Biochemist: The target is flagellar protein FlgN: MDQIGTYVRILRESLERKRRYLEEILALTNKQAELAAEEKFREDAFTELVDQKEILIGNINEGDKGFSSVYDRVRQEIQADPMRYREELQAIQNLIRQCVDLGMQIEAVEERNRAAMEQVFAMKFQGVRQVKQSKTVANKYYKSMANGMVNDSLLYDQKK

The starting nanobody, numbered sequentially along its chain, is: QVQLQESGGGLVQAGDSLRLSCAASGRTSRLKAMGWFRQAPGKEREFVAGIILLFDVTHYADFVKGRFTISRDNVKNTVYLQMNSLKPEDTAVYYCAASTGFFRIYRAEYYNYWGQGTQVTVSS

Structure prediction before any mutation:
Amino acid sequence: MDQIGTYVRILRESLERKRRYLEEILALTNKQAELAAEEKFREDAFTELVDQKEILIGNINEGDKGFSSVYDRVRQEIQADPMRYREELQAIQNLIRQCVDLGMQIEAVEERNRAAMEQVFAMKFQGVRQVKQSKTVANKYYKSMANGMVNDSLLYDQKK
Amino acid sequence: QVQLQESGGGLVQAGDSLRLSCAASGRTSRLKAMGWFRQAPGKEREFVAGIILLFDVTHYADFVKGRFTISRDNVKNTVYLQMNSLKPEDTAVYYCAASTGFFRIYRAEYYNYWGQGTQVTVSS
């Protein structure tokens, strides 16, 4: 396997791992939807799902760190001879499509979960202490959602 | 520094087609994705379509799949949005956007560069 072929394989394998993590995140996000719909909200169970998703997000972010540099290296060589690696490039194309589609699905469920959780916190918890705890769980959830789908953008300037 | 120039908007009737163009200029070598967003009056800006430049991987919002096609011209650093079977609810300002990342192409906040927008109006 030549050097560039090795880089192309590394890109594909990185995307395969990312797809698996995104599939797990989607499954956990659907479980959060189930908890949000239950008559009695189980805050500890919901927080555990947030923690599990954060671990998967960390795995994705770690896997993405080298992806941009390998992508930039492969970009030039692929443009010079795209037919040489066409089968691996097709696999990469399919994996990227699947990863983006999974991200969009996760985002759609998370948007519905956000609305449901605002209702849960507004209805079930009154008073100053309960409001503070509910805001803490909501903030943890929203931070996880904001971090979970970010790739190389967090490694660059986010302020505009 | 990247500049984006949109063209092709206009007033059409329901069922008509339009093709939007977006030309990118400047330091385009770091761009990994380009996309189209739209914003109707009183609504949030929403993802329409995106393309991953090196791999030509395309993605579409659910509401536009089957009617719109994103494509690009490698030589001219230009992306296109072919919009067929237009409906009055497609009326919006359409924005071209470009990013140095590509996994979150459906999220507006991950786009680094934006065009000025072009109005598309679809009458009954």

Structural biologist: All structures and binding outcomes here are computed predictions, not measurements.

Biochemist: Is K32Y+R104G+Y106K+Y110I expected to let the binder engage the target more strongly?

Structural biologist: Binder K32 rests on target Y71, and Y110 on target S153. R104 pairs with target E107, while Y106 covers target V100, G103, M104 and E107. Predicted binding is far weaker, with no reliable pose. Losing a salt bridge and a broad aromatic contact together may be responsible.

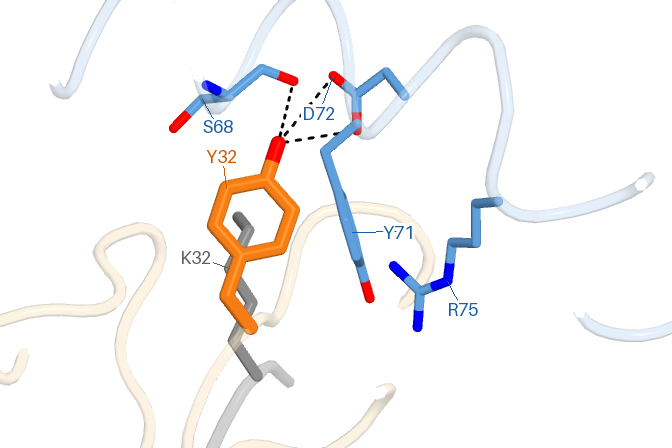
K32Y near target Y71 and D72, with the old side chain gray, the new one orange and target residues blue. Throughout, dashed lines are the polar contacts of just the one model drawn; a bond that most other predictions lack is treated as absent in the text.

Biochemist: Is R30P+F55K+R104T predicted to bind more strongly?

Structural biologist: Binder R30 grazes target R75, F55 nestles among target Y71, L89, I92 and I96, and R104 contacts target E107 and M149. The variant is predicted to bind far more weakly and cannot be placed confidently. Lysine's charge probably suits that hydrophobic pocket poorly.

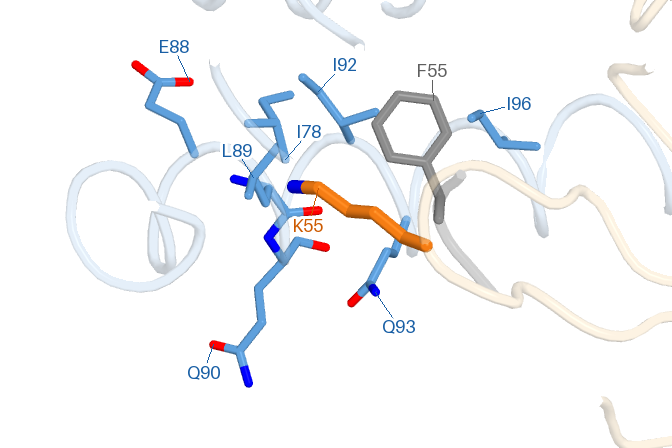
F55K overlaid on the parent's pose, near target L89, I92 and I96.

Biochemist: What does F55W+H59R+F102Y+F103V do to predicted affinity?

Structural biologist: Binder F55 fills its pocket, and H59 contacts target R97 and V100. F102 and F103 share target F67, with F103 also reaching target L15 and K18. Predicted affinity drops sharply. No dependable pose emerges, so I can only infer that reshaping so many packed side chains spoils the fit.

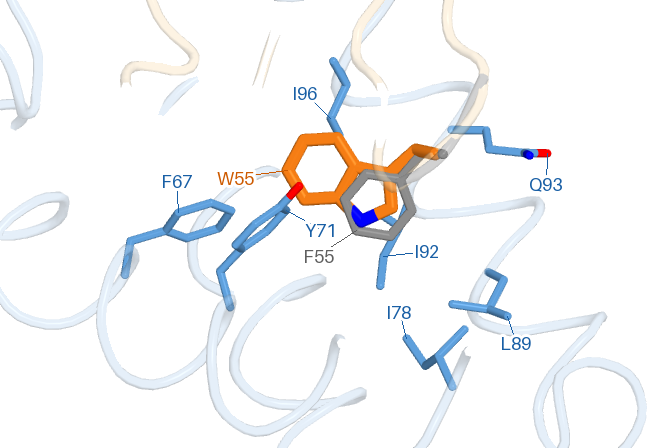
F55W overlaid on the parent's pose, near target Y71, L89 and I96.

Biochemist: Is K32Y+V57W+R107K expected to make the binder less sticky?

Structural biologist: Binder K32 meets target Y71, V57 lies against target Q93, I96 and R97, and R107 forms a salt bridge with target E107. The variant is predicted to be much less sticky, its placement unresolved. Tryptophan may be too bulky for valine's place against the helix.

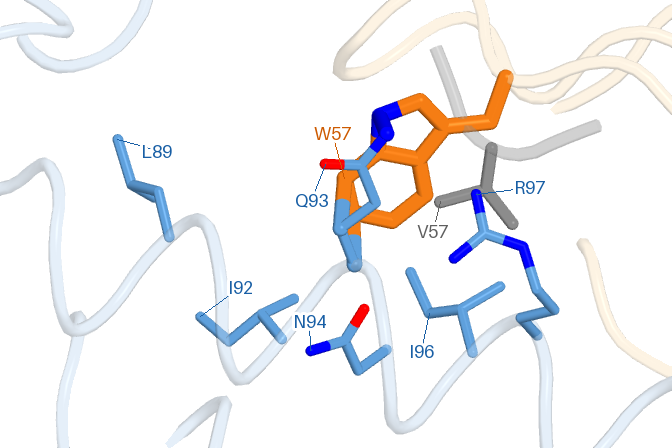
V57W beside target Q93, I96 and R97.

Biochemist: Is L54I+V57D+G101S+F103Y expected to bind less well than the parent?

Structural biologist: Binder L54 touches target Y71, R75 and I78, V57 and F103 pack as described, and G101 has no steady partner. Yes, weaker binding is predicted. D57 gains a salt bridge to target R97, and S101 a hydrogen bond to target D64, but the pose shifts and binder K32 and F55 lose target Y71. The polar gains apparently cannot repay the disturbed packing.

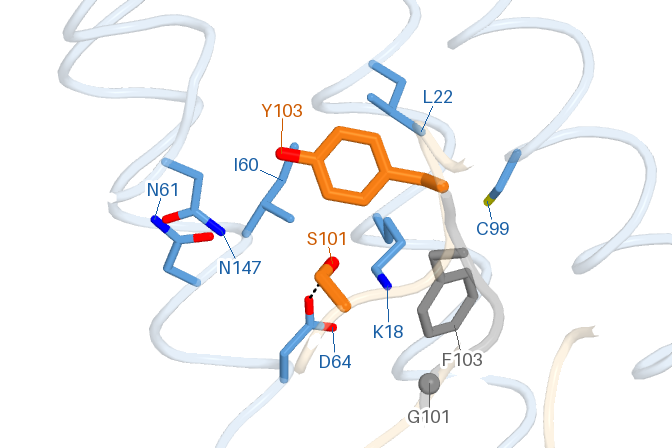
F103Y+G101S near target K18, L22, I60 and D64.

Biochemist: F102L+R104P+Y106E: keep or toss?

Structural biologist: Binder F102 leans on target F67, while R104 and Y106 both engage target E107. Toss; modelled binding is far worse, with no trustworthy pose. Removing a positive charge and adding a negative one near that glutamate could turn attraction into repulsion.

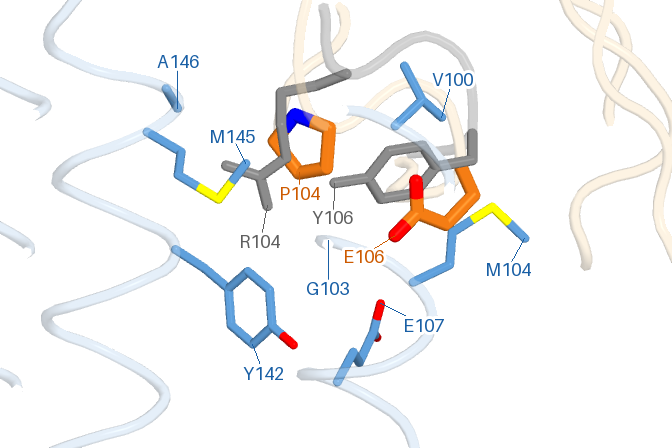
Y106E+R104P near target V100, M104 and E107.

Biochemist: Will F55L+V57K+H59F+Y110I strengthen modelled engagement?

Structural biologist: Binder F55, V57 and H59 follow the target helix from L89 to V100, and Y110 meets target S153. Predicted engagement is much weaker, and the pose is uncertain. Leucine may underfill the pocket, and lysine may repel target R97.

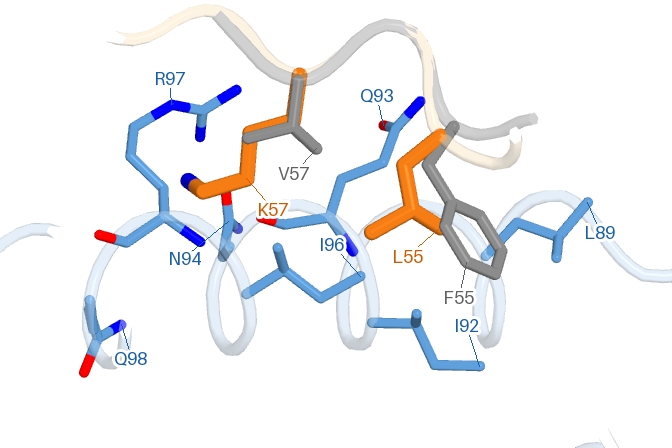
F55L+V57K overlaid on the parent's pose, near target Q93, I96 and R97.

Biochemist: Is I52M+T100V+Y106P predicted to bind more strongly?

Structural biologist: Binder I52 brushes target I96, T100 lacks a stable contact, and Y106 packs broadly and hydrogen-bonds to the backbone of target G103. No, it is predicted to bind more weakly. In a shifted pose, M52 packs against target I96, but P106 retains only target M104. Losing the tyrosine's coverage is a plausible cause.

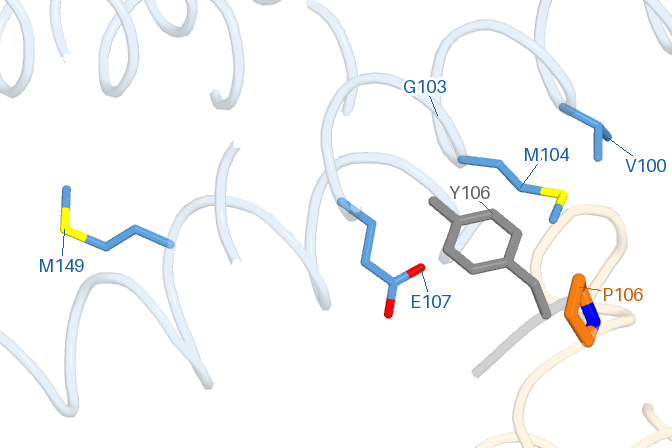
Y106P beside target V100, G103, M104 and E107.

Biochemist: What does S29R+F55I+Y110K do to computed affinity?

Structural biologist: Binder S29 makes a backbone hydrogen bond with target R75, F55 occupies its pocket, and Y110 touches target S153. Predicted affinity falls. K110 bonds to the backbone of target V150, but I55 keeps only target Q93. Isoleucine seems unable to reach the hydrophobic walls as the ring does.

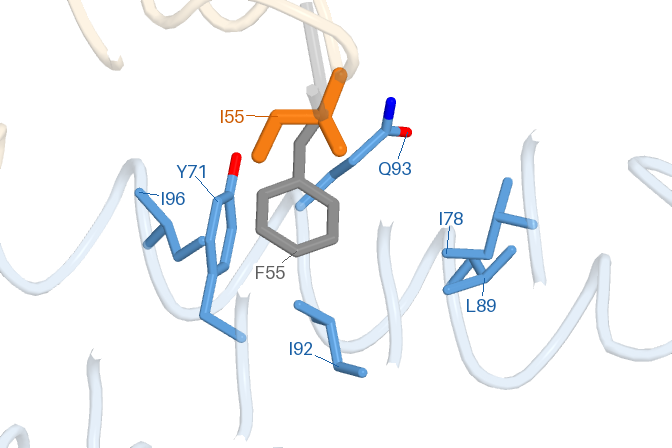
F55I with target Y71, L89, I92, Q93 and I96.

Biochemist: With T100R+F102M+Y110F, is the binder expected to become less sticky?

Structural biologist: Binder T100 has no regular partner, F102 contacts target F67, and Y110 target S153. The binder is predicted to become stickier, so this variant becomes the parent. M102 spans target F67 and Y71, R100 skims target D157 and Q158, and F110 grazes target D152. Methionine's flexible reach and a positive charge near an aspartate may both help.

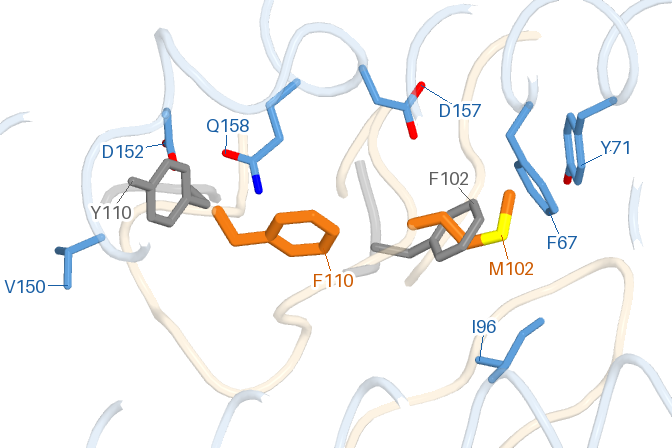
F102M+Y110F near target F67, Y71 and D152.

Biochemist: Would L54V+F55Y+R104K+F110Y be expected to bind less well than this parent?

Structural biologist: Binder L54 and F55 share target Y71, R104 pairs with target E107, and F110 lightly touches target D152. Yes, far weaker binding is predicted. The nanobody moves elsewhere, with Y55 against target F46, R114, M117 and F121, and K104 paired with target E43. Perhaps the original pocket cannot accommodate tyrosine's hydroxyl, though that mutation is not isolated.

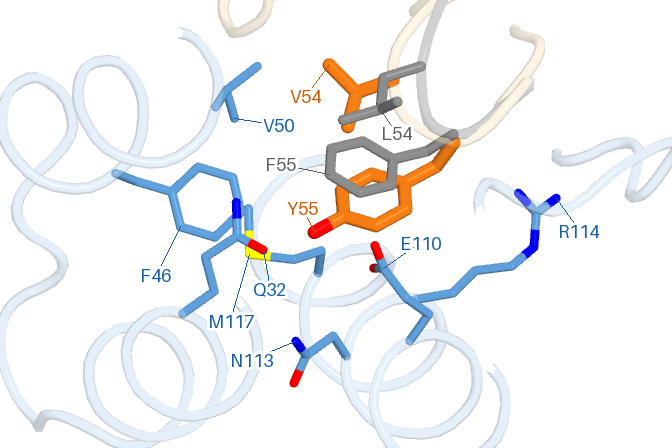
F55Y+L54V near target F46, V50, R114 and M117, with the parent overlaid on the variant's pose.

Biochemist: K32F+R100T+M102F: keep or toss?

Structural biologist: In this parent, K32 touches target Y71 and forms salt bridges with target D72 and D157. Binder R100 skims target D157, and M102 spans target F67 and Y71. Toss; predicted binding worsens. The pose shifts, F32 meets both target rings, and F102 keeps only F67. Removing two positive charges near target aspartates may be the cost.

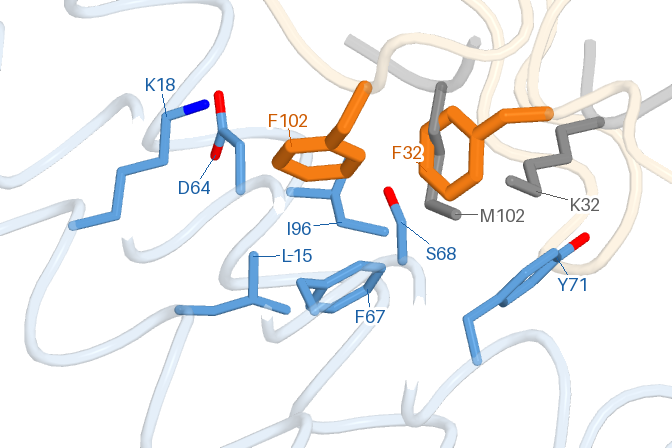
M102F+K32F around target F67 and Y71.

Biochemist: Is L54A+F55N+R100I expected to let the binder engage more strongly?

Structural biologist: Binder L54 lies against target Y71, R75, I78 and Q79, F55 fills the adjoining pocket, and R100 sits near target D157. Computed engagement is far weaker, without a convincing pose. Small alanine and polar asparagine probably strip away too much hydrophobic surface.

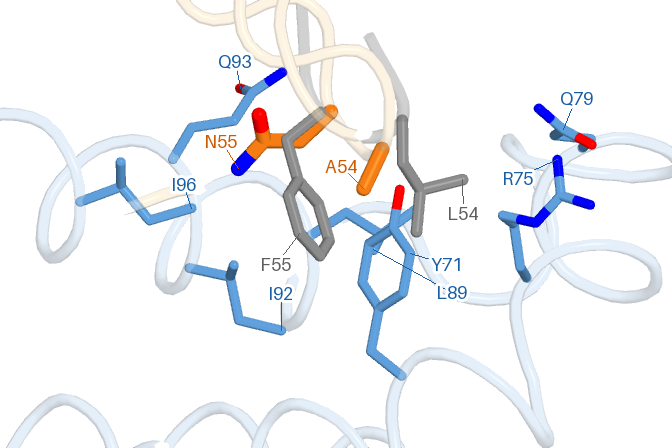
F55N+L54A overlaid on the parent's pose, near target Y71, R75 and I96.

Biochemist: Is L54G+M102F+R107K predicted to bind more strongly?

Structural biologist: Binder L54 and M102 both contact target Y71, and R107 pairs with target E107. No, predicted binding is comparable, and the parent stays. G54 and K107 make only glancing contacts, but F102 reaches target F67, Y71 and I96. Binder L53 also gains a backbone hydrogen bond to target Y71, F55 adds target I78, and F103 adds target C99. These gains may offset the losses.

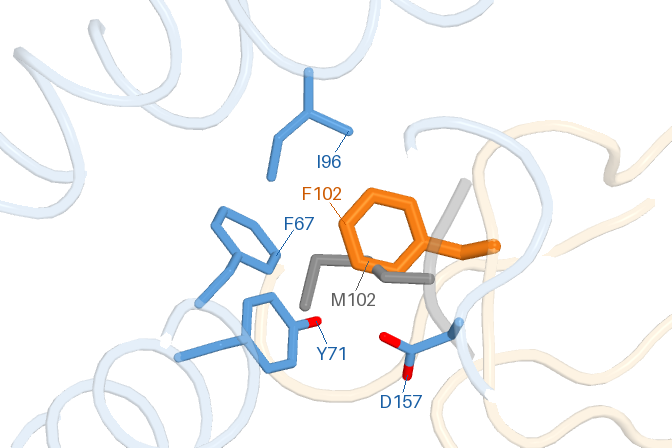
M102F with target F67, Y71 and I96.

Biochemist: What does S29D+R30I+I105P+E109D do to modelled affinity?

Structural biologist: Binder S29 has its backbone bond with target R75, E109 grazes target D152, and R30 and I105 lack steady contacts. Predicted affinity rises, so these mutations are kept. P105 packs against target V100, while D109 and F103 gain backbone hydrogen bonds to target N151 and D152, respectively. D29 and I30 only brush the target, and Y106 loses a hydrogen bond to target E107. Proline may steady the binder's CDR3 loop, but no single mutation can take the credit.

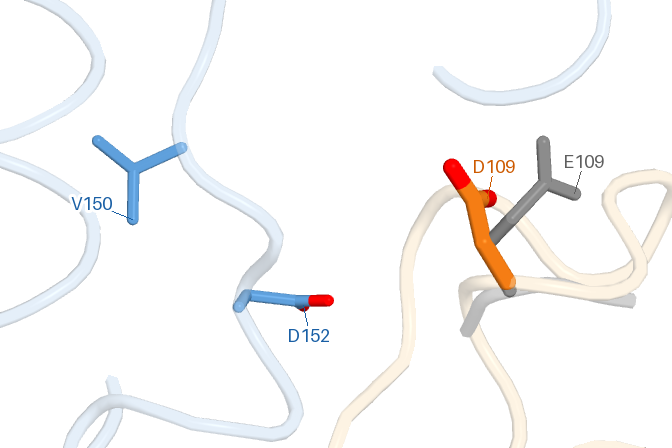
E109D near target V150 and D152.

Biochemist: Which design is best overall?

Structural biologist: The one carrying S29D+R30I+T100R+F102M+I105P+E109D+Y110F: QVQLQESGGGLVQAGDSLRLSCAASGRTDILKAMGWFRQAPGKEREFVAGIILLFDVTHYADFVKGRFTISRDNVKNTVYLQMNSLKPEDTAVYYCAASRGMFRPYRADFYNYWGQGTQVTVSS

It is predicted to bind far better than the starting nanobody, with moderate confidence in its interface.

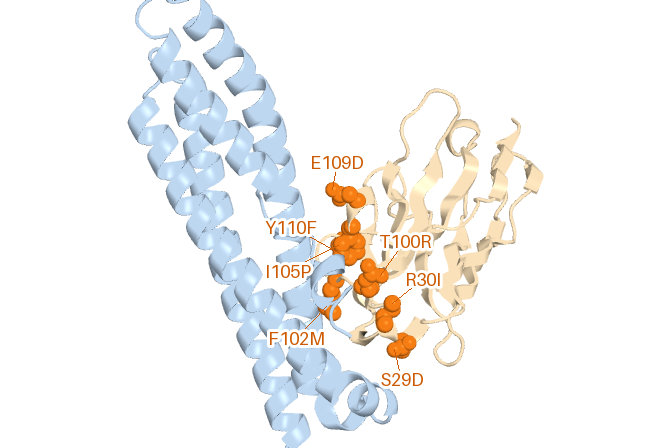
The final complex, with the target pale blue, the binder pale orange and side chains differing from the start as orange spheres.

Biochemist: What does this target want from a binder?

Structural biologist: The predictions favor hydrophobic packing on its helices, bordered by complementary charges. In the binder's CDR2, that means phenylalanine at 55, facing target Y71, L89, I92 and I96, and compact valine at 57. Every variant replacing either fares worse, though always alongside other mutations.

In CDR3, they favor aromatic F103 against target L15, K18 and F67, aromatic Y106 across target V100 to E107, a hydrophobic residue at 102 and proline at 105. Binder R104 and R107 pair with target E107, R100 pairs with target D157, and backbone hydrogen bonds hold target N151 to S153. In CDR1, lysine at 32 is favored beside target Y71.

Binder positions 54 and 107 show some tolerance. The predictions argue against altering F55, placing bulk or charge at 57, removing the rings at 103 and 106, or replacing K32 or R104.